The starting design is a 77-residue minibinder that sits against a DNA-binding protein from Pandoraea, or possibly just one domain of it.

Target sequence: MRDRIKEIVDTVAPRHRRFKALEELSGVQAQTWRSIYDGRQCATEEAILALCKNWPKYAYWLGTGMTDEDHGHSSPVLERVERDRETLCNFGGGGAD

Starting design: SEPKLEELIREAEALIREAEGRDPRLYNEAQEARAMVLAFLLIVREGYGVEVPEKRIAPFVAVWAAKLRSIKERLAQ

Predicted structure:
Amino acid sequence: MRDRIKEIVDTVAPRHRRFKALEELSGVQAQTWRSIYDGRQCATEEAILALCKNWPKYAYWLGTGMTDEDHGHSSPVLERVERDRETLCNFGGGGAD
Amino acid sequence: SEPKLEELIREAEALIREAEGRDPRLYNEAQEARAMVLAFLLIVREGYGVEVPEKRIAPFVAVWAAKLRSIKERLAQ
Repeated sequence: MRDRIKEIVDTVAPRHRRFKALEELSGVQAQTWRSIYDGRQCATEEAILALCKNWPKYAYWLGTGMTDEDHGHSSPVLERVERDRETLCNFGGGGAD
Repeated sequence: SEPKLEELIREAEALIREAEGRDPRLYNEAQEARAMVLAFLLIVREGYGVEVPEKRIAPFVAVWAAKLRSIKERLAQ
């Protein structure tokens, strides 16, 4: 579960001041987010709830490592692959007649 | 189903009490299990823009029931 928390944070938080952004969103201190991310501390109830409430599409994957796209249960990796595919399709489609 | 998720929460709470003051690693694992099951139960109840079909609750329950059994067995060692 901790590795999957890191993947969610890497995907949804901005590159700069990411833990402060998570604090503003959740009320959980930036230092707590950093400690969880770095593996110095286990995930707290508040942090898990914040991730699941703000990105419910990752909650099933966070808990199980599985997805169910037909019912809106995705993963950060799957979302990045889908974004990259759309980008390539737009470039290829936009230039071709 | 929801009742199975609630049962897992109660089981995790019992393991938290048993591990407290005895094994900080297992205490933390039980706390994480409780938190994850609670978060998923809230999604099942509230939706939050996703649908959780009954067929997806069973695999979630199986994963976390196995985790709680592992914690319980390690506490007994």

The binder's second helix runs from target C42 and E45 across a largely nonpolar surface that includes C52, P56, Y60 and L62. The loop that follows lies over target K53, P56, H71 and H73, and the third helix covers target Y60, G63 and T64. Salt bridges join binder R34 to target E45 and binder R56 to target D68. All structures and changes in binding described here come from computation, not measurement.

Each trial makes one or more swaps in the template, the best design so far, and is compared with it.

## Trial 1: I43M

I43M, in the second helix, is predicted to be tolerated, and the template stays. The isoleucine rests against target C52 and P56, whereas methionine keeps P56 and trades C52 for A59. Binder Y48 picks up C52 and binder A39 gains target L49, so the nonpolar contacts seem to rearrange with little net effect.

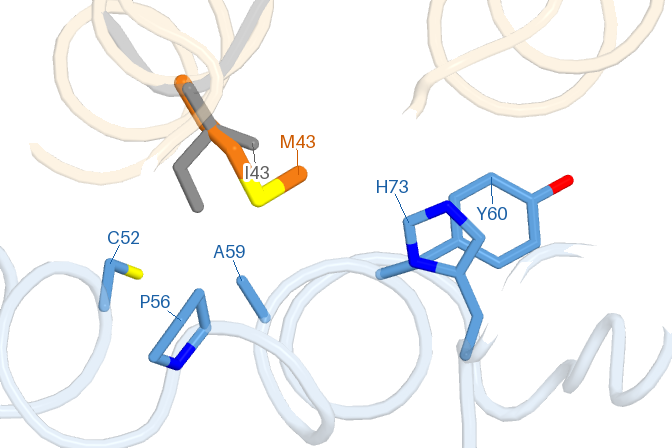
The I43M swap near target C52, P56, A59, Y60 and H73, with the old side chain in gray, the new one in orange and target residues in blue. In every panel, a dashed line is a polar contact in that particular model; the text counts only contacts that most of the models share.

## Trial 2: A35S

With A35S, the modelled interaction is about as strong as before, and the swap is not kept. Both alanine and serine lie against target E45. Serine adds only a hydroxyl, which this spot on the second helix apparently has room for.

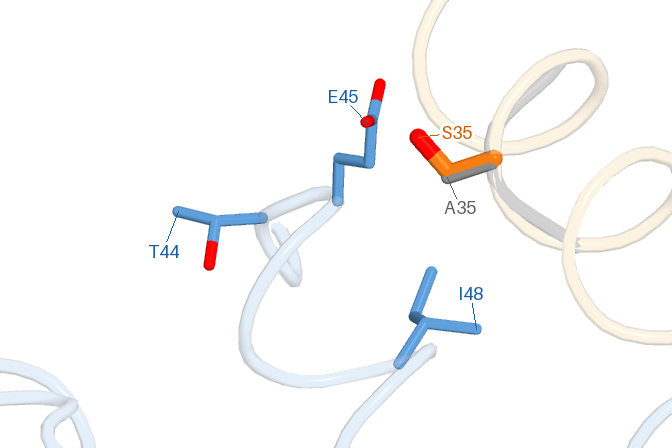
A35S beside target T44, E45 and I48.

## Trial 3: L42T

L42T is computed to be neutral, leaving the template unchanged. The leucine, on the second helix, only grazes target L49. Threonine sits against it more fully, and binder A39 gains target I48 and L49, but the added contact brings no predicted benefit.

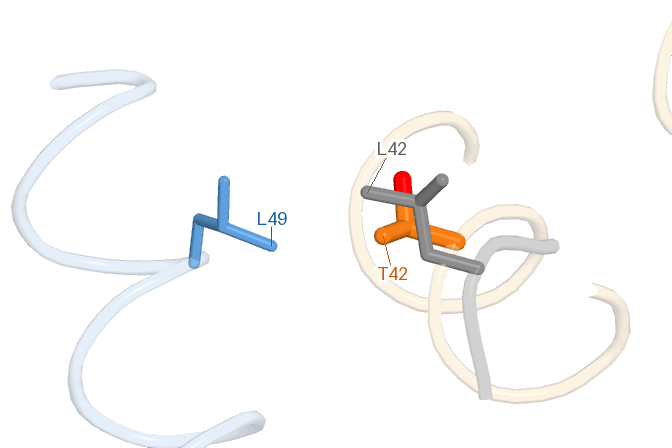
L42T with target L49.

## Trial 4: M36A/I43M

The pair M36A/I43M is predicted to be severely damaging and is dropped. The model can no longer place the binder reliably, so there are no new contacts to read. In the template, binder M36 reaches from the second helix to target M1, L62 and G63, a span that alanine cannot cover. Since I43M alone is tolerated, the likely cause is the loss of this long nonpolar side chain, although M36A is not tested by itself.

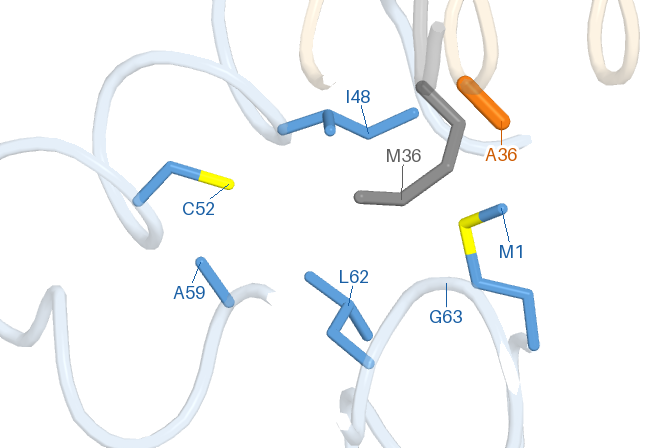
M36A among target M1, I48, C52, A59, L62 and G63.

## Trial 5: E32Y/R34F

The modelled interaction gets much weaker with E32Y/R34F, and neither swap is kept. Binder E32 touches target M1 and C42 and hydrogen-bonds to the backbone of A43. Tyrosine lies against target M1, A43 and I48 but lacks that bond. Phenylalanine at 34 stays next to target E45 with no charge to pair with it, and binder M36 loses target M1. Replacing these polar interactions on the second helix with aromatic bulk probably explains the drop, but the swaps cannot be judged separately.

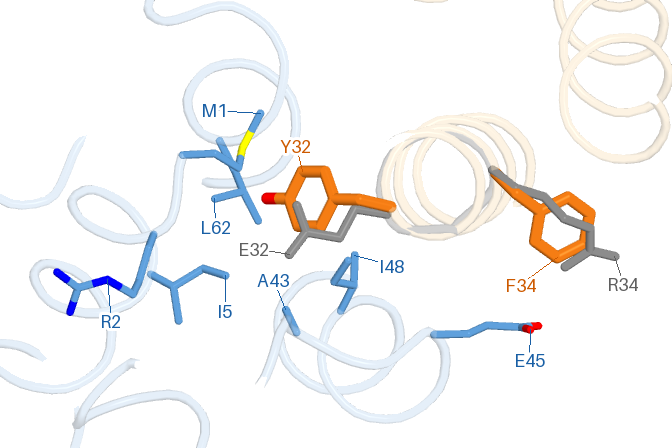
E32Y/R34F with target M1, R2, I5, A43, E45, I48 and L62.

## Trial 6: V52S/P53S

In the binder's loop, V52S/P53S is predicted to be tolerated, without displacing the template. Binder V52 brushes target H73 and binder P53 leans on target H71, while neither serine holds a lasting contact. However, binder E51 gains a backbone-to-backbone hydrogen bond with target H71, and binder R56 reaches target H73, which may make up the difference.

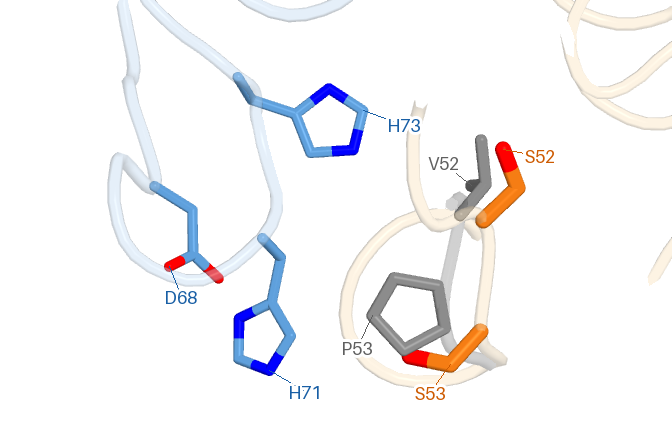
V52S/P53S near target D68, H71 and H73.

## Trial 7: F60T/V63D

F60T/V63D, in the third helix, is far inferior by the score and is discarded. In the template, binder F60 lies against target Y60 and T64, and binder V63 also meets T64. The variant has no dependable docked position. Removing a ring and putting a charge beside it plausibly spoils a nonpolar patch, though either swap could be responsible.

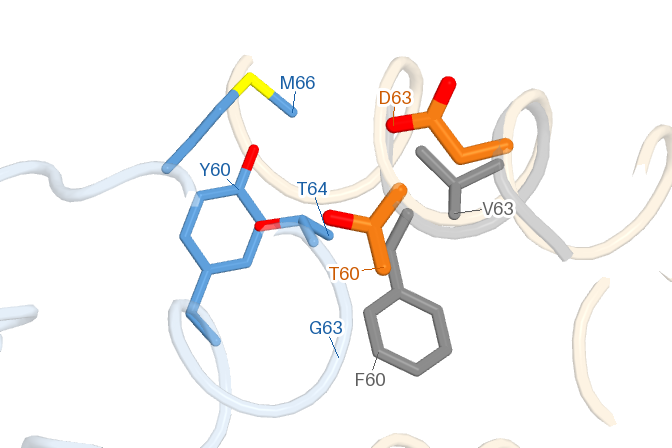
F60T/V63D laid onto the earlier design's pose, with target Y60, G63, T64 and M66.

## Trial 8: A35I

A35I is computed to be strongly unfavorable, so alanine stays. Isoleucine keeps the contact with target E45 and adds I48, but binder E32 loses its hydrogen bond to the target A43 backbone and binder W64 loses target M1. Given that serine is tolerated here, the inference is steric: a bulky, branched side chain wedges in where only a small one fits and disturbs other contacts.

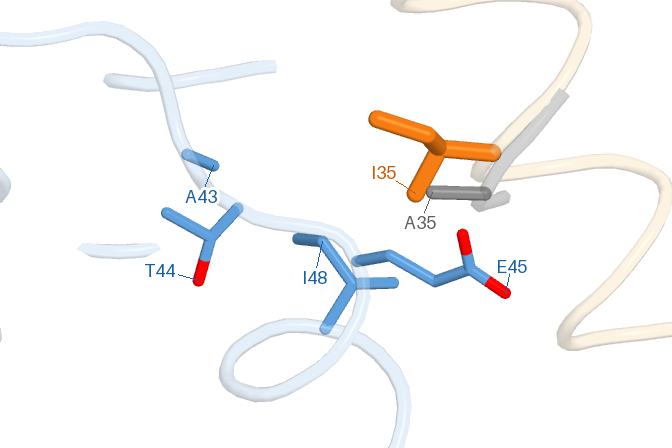
A35I beside target A43, T44, E45 and I48.

## Trial 9: F60V

With F60V, the modelled interaction gets weaker, and the template is retained. Valine still touches target Y60 but no longer reaches T64. As both residues are nonpolar, the size and flat face of phenylalanine seem to matter, which also fits the result of F60T/V63D.

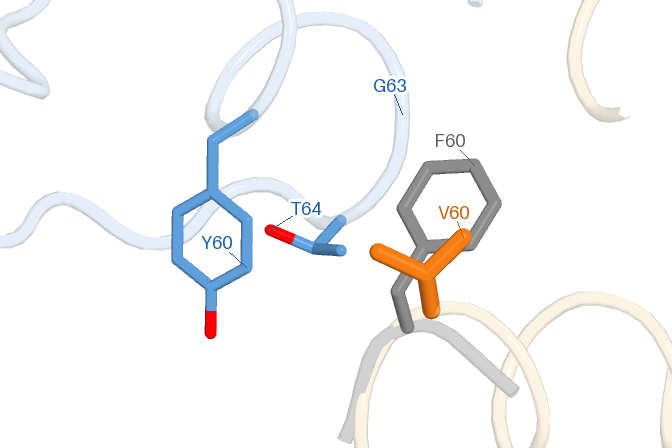
F60V with target Y60, G63 and T64.

## Trial 10: R34Q

R34Q leaves the score essentially level and is not carried forward. The salt bridge to target E45 disappears and glutamine finds no regular partner, while binder A39 and L42 settle against target L49. The bridge therefore looks dispensable, and its loss alone is unlikely to explain the cost of E32Y/R34F.

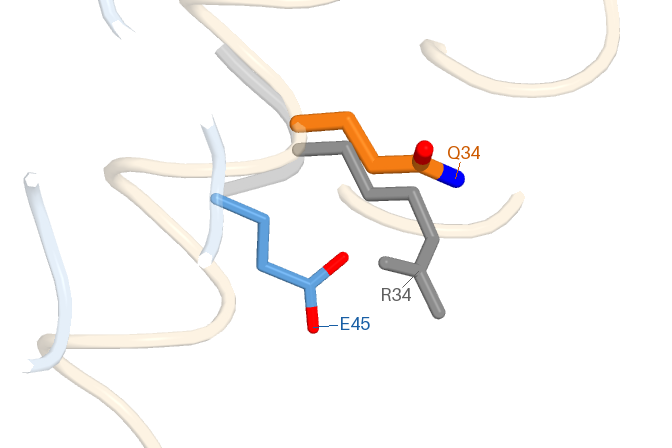
R34Q and target E45.

## Trial 11: V50W

The loop swap V50W is predicted to be damaging and is set aside. Valine fits against target P56 and H73. Tryptophan keeps P56 but exchanges H73 for K57 and G72, and binder A39 gains target L49. The large ring may simply be a poorer fit beside the target's histidine-bearing loop.

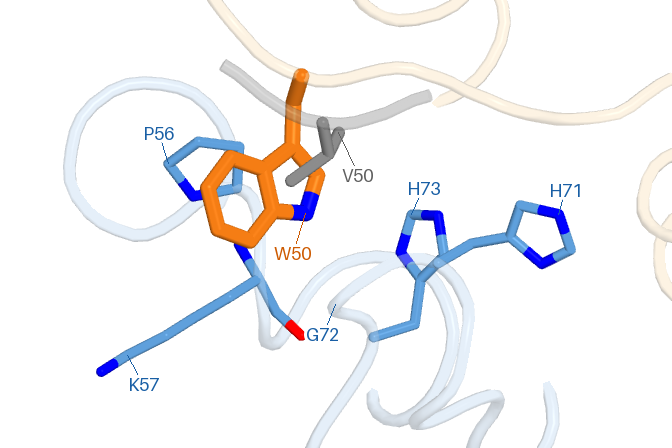
V50W among target P56, K57, H71, G72 and H73.

## Trial 12: Y48W

The modelled interaction gets stronger with Y48W, which becomes the template. Tyrosine at this loop position lies over target K53 and P56. Tryptophan keeps both and extends to C52, which binder I43 largely gives up. The broader ring probably covers more of the nonpolar surface formed by the cysteine, the proline and the lysine's carbon chain.

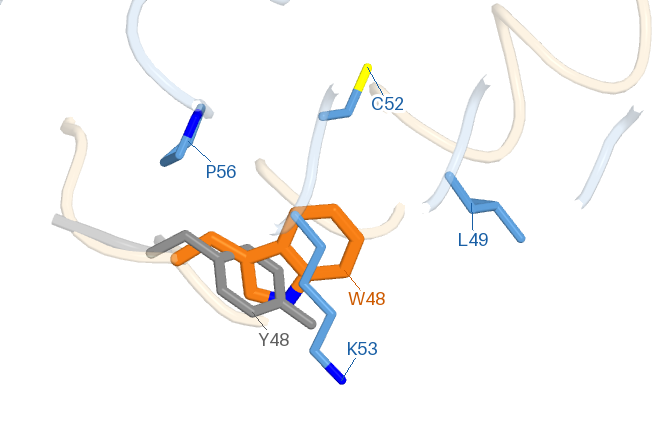
Y48W with target L49, C52, K53 and P56.

## Trial 13: N28D

N28D is computed to be favorable and joins Y48W in the template. Asparagine and aspartate both touch target C42 from the second helix, so the contacts do not explain the gain. The shapes are nearly identical, which points to the added negative charge, but no salt bridge appears.

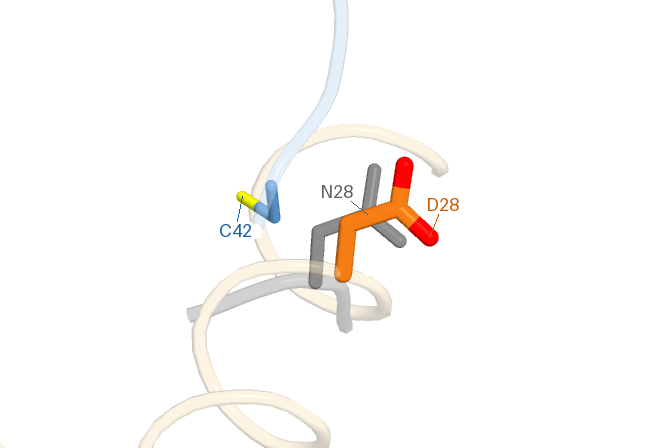
N28D next to target C42.

## Trial 14: E32D

E32D is predicted to be heavily damaging, and glutamate is retained. Aspartate still touches target M1 and forms a salt bridge with target R2, while binder L38 gains target E45. It loses target C42 and A43, however, including the backbone hydrogen bond. With the same charge and one methylene fewer, it apparently falls short of that backbone. The same bond is missing in E32Y/R34F and A35I, which suggests that it anchors this end of the interface.

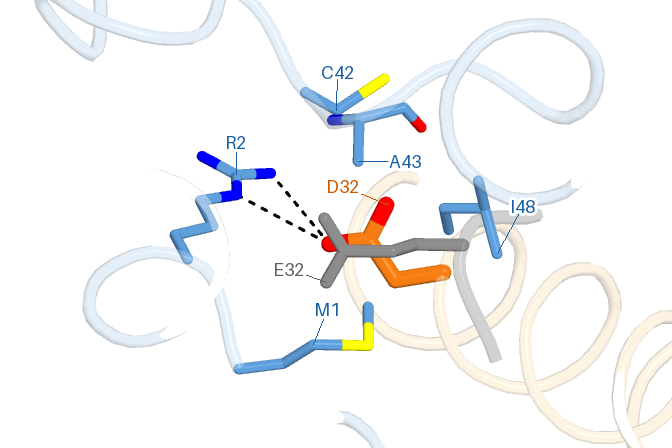
E32D with target M1, R2, C42, A43 and I48.

## Trial 15: I43L/P59D

I43L/P59D is superior by the score, and both swaps enter the template. Binder I43 now only skims target C52 and A59, whereas leucine sits against target P56. Binder A39 gains target L49, and binder A35 loses target I48. At binder position 59, in the third helix, proline and aspartate alike make only marginal contact with target Y60 and M66. Leucine may fit better beside the new tryptophan, or removing proline may help the helix, but neither swap can be credited alone.

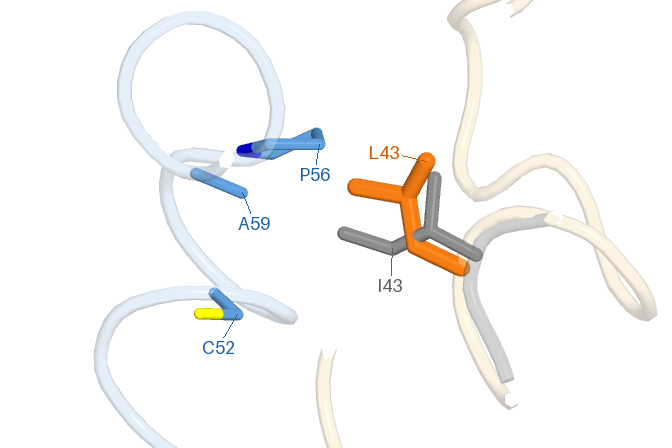
I43L near target C52, P56 and A59.

## Trial 16: D28E/V63L

D28E/V63L makes no real difference to the modelled interaction and is not adopted. Glutamate at 28 still touches target C42, and leucine at 63 still meets target T64, although binder E32 loses C42 and binder W64 loses target M1. Each swap lengthens a side chain while preserving its chemistry, which may be why the pair is accommodated.

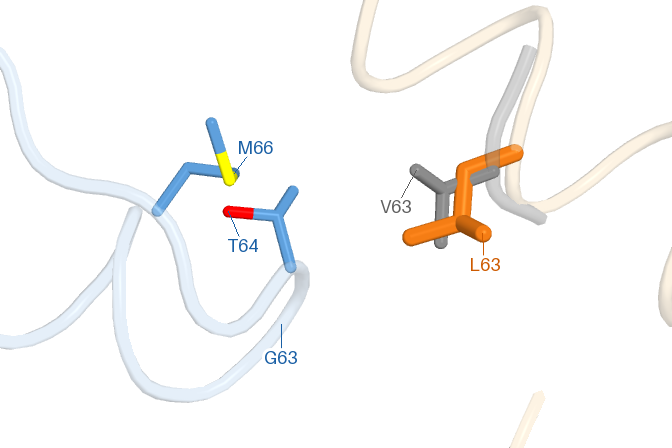
V63L with target G63, T64 and M66.

## The final design

The best design is the template from trial 15, carrying N28D/I43L/Y48W/P59D. Its predicted binding is much stronger than that of the starting design, and its interface is modelled with confidence.

Final sequence: SEPKLEELIREAEALIREAEGRDPRLYDEAQEARAMVLAFLLLVREGWGVEVPEKRIADFVAVWAAKLRSIKERLAQ

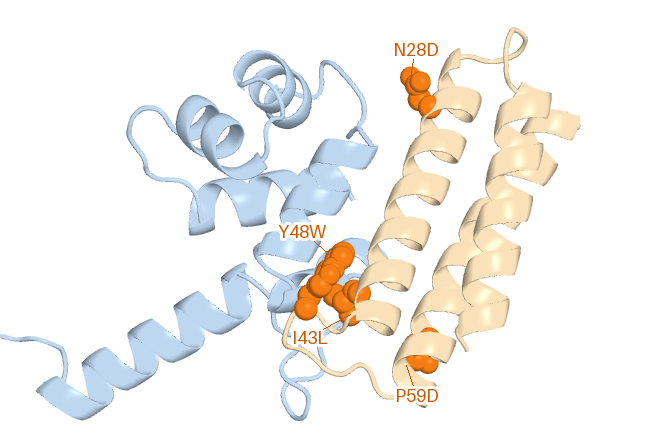
The whole final complex, with the target in pale blue, the binder in pale orange and the side chains that differ from the start as orange spheres.

## What this target wants

The predictions favor a nonpolar center with a precisely placed polar anchor. On the binder, that means glutamate at 32 to reach the target A43 backbone, a small residue at 35, a long nonpolar side chain at 36 against target M1, L62 and G63, and phenylalanine at 60 across target Y60 and T64. Tryptophan is preferred at 48, over target C52, K53 and P56, as is aspartate over asparagine at 28. Leucine at 43 and aspartate at 59 are favored as a pair. Binder F40, R56 and W64 contact the target in both the starting and final designs, but their importance is untested.

Binder positions 34, 42, 52 and 53 appear more forgiving. The computed results argue against shortening 32 or 60, adding bulk at 35 or 50, and, less directly, trimming 36. Extra contacts or a new salt bridge do not by themselves improve the prediction, especially when the hydrogen bond to target A43 is lost.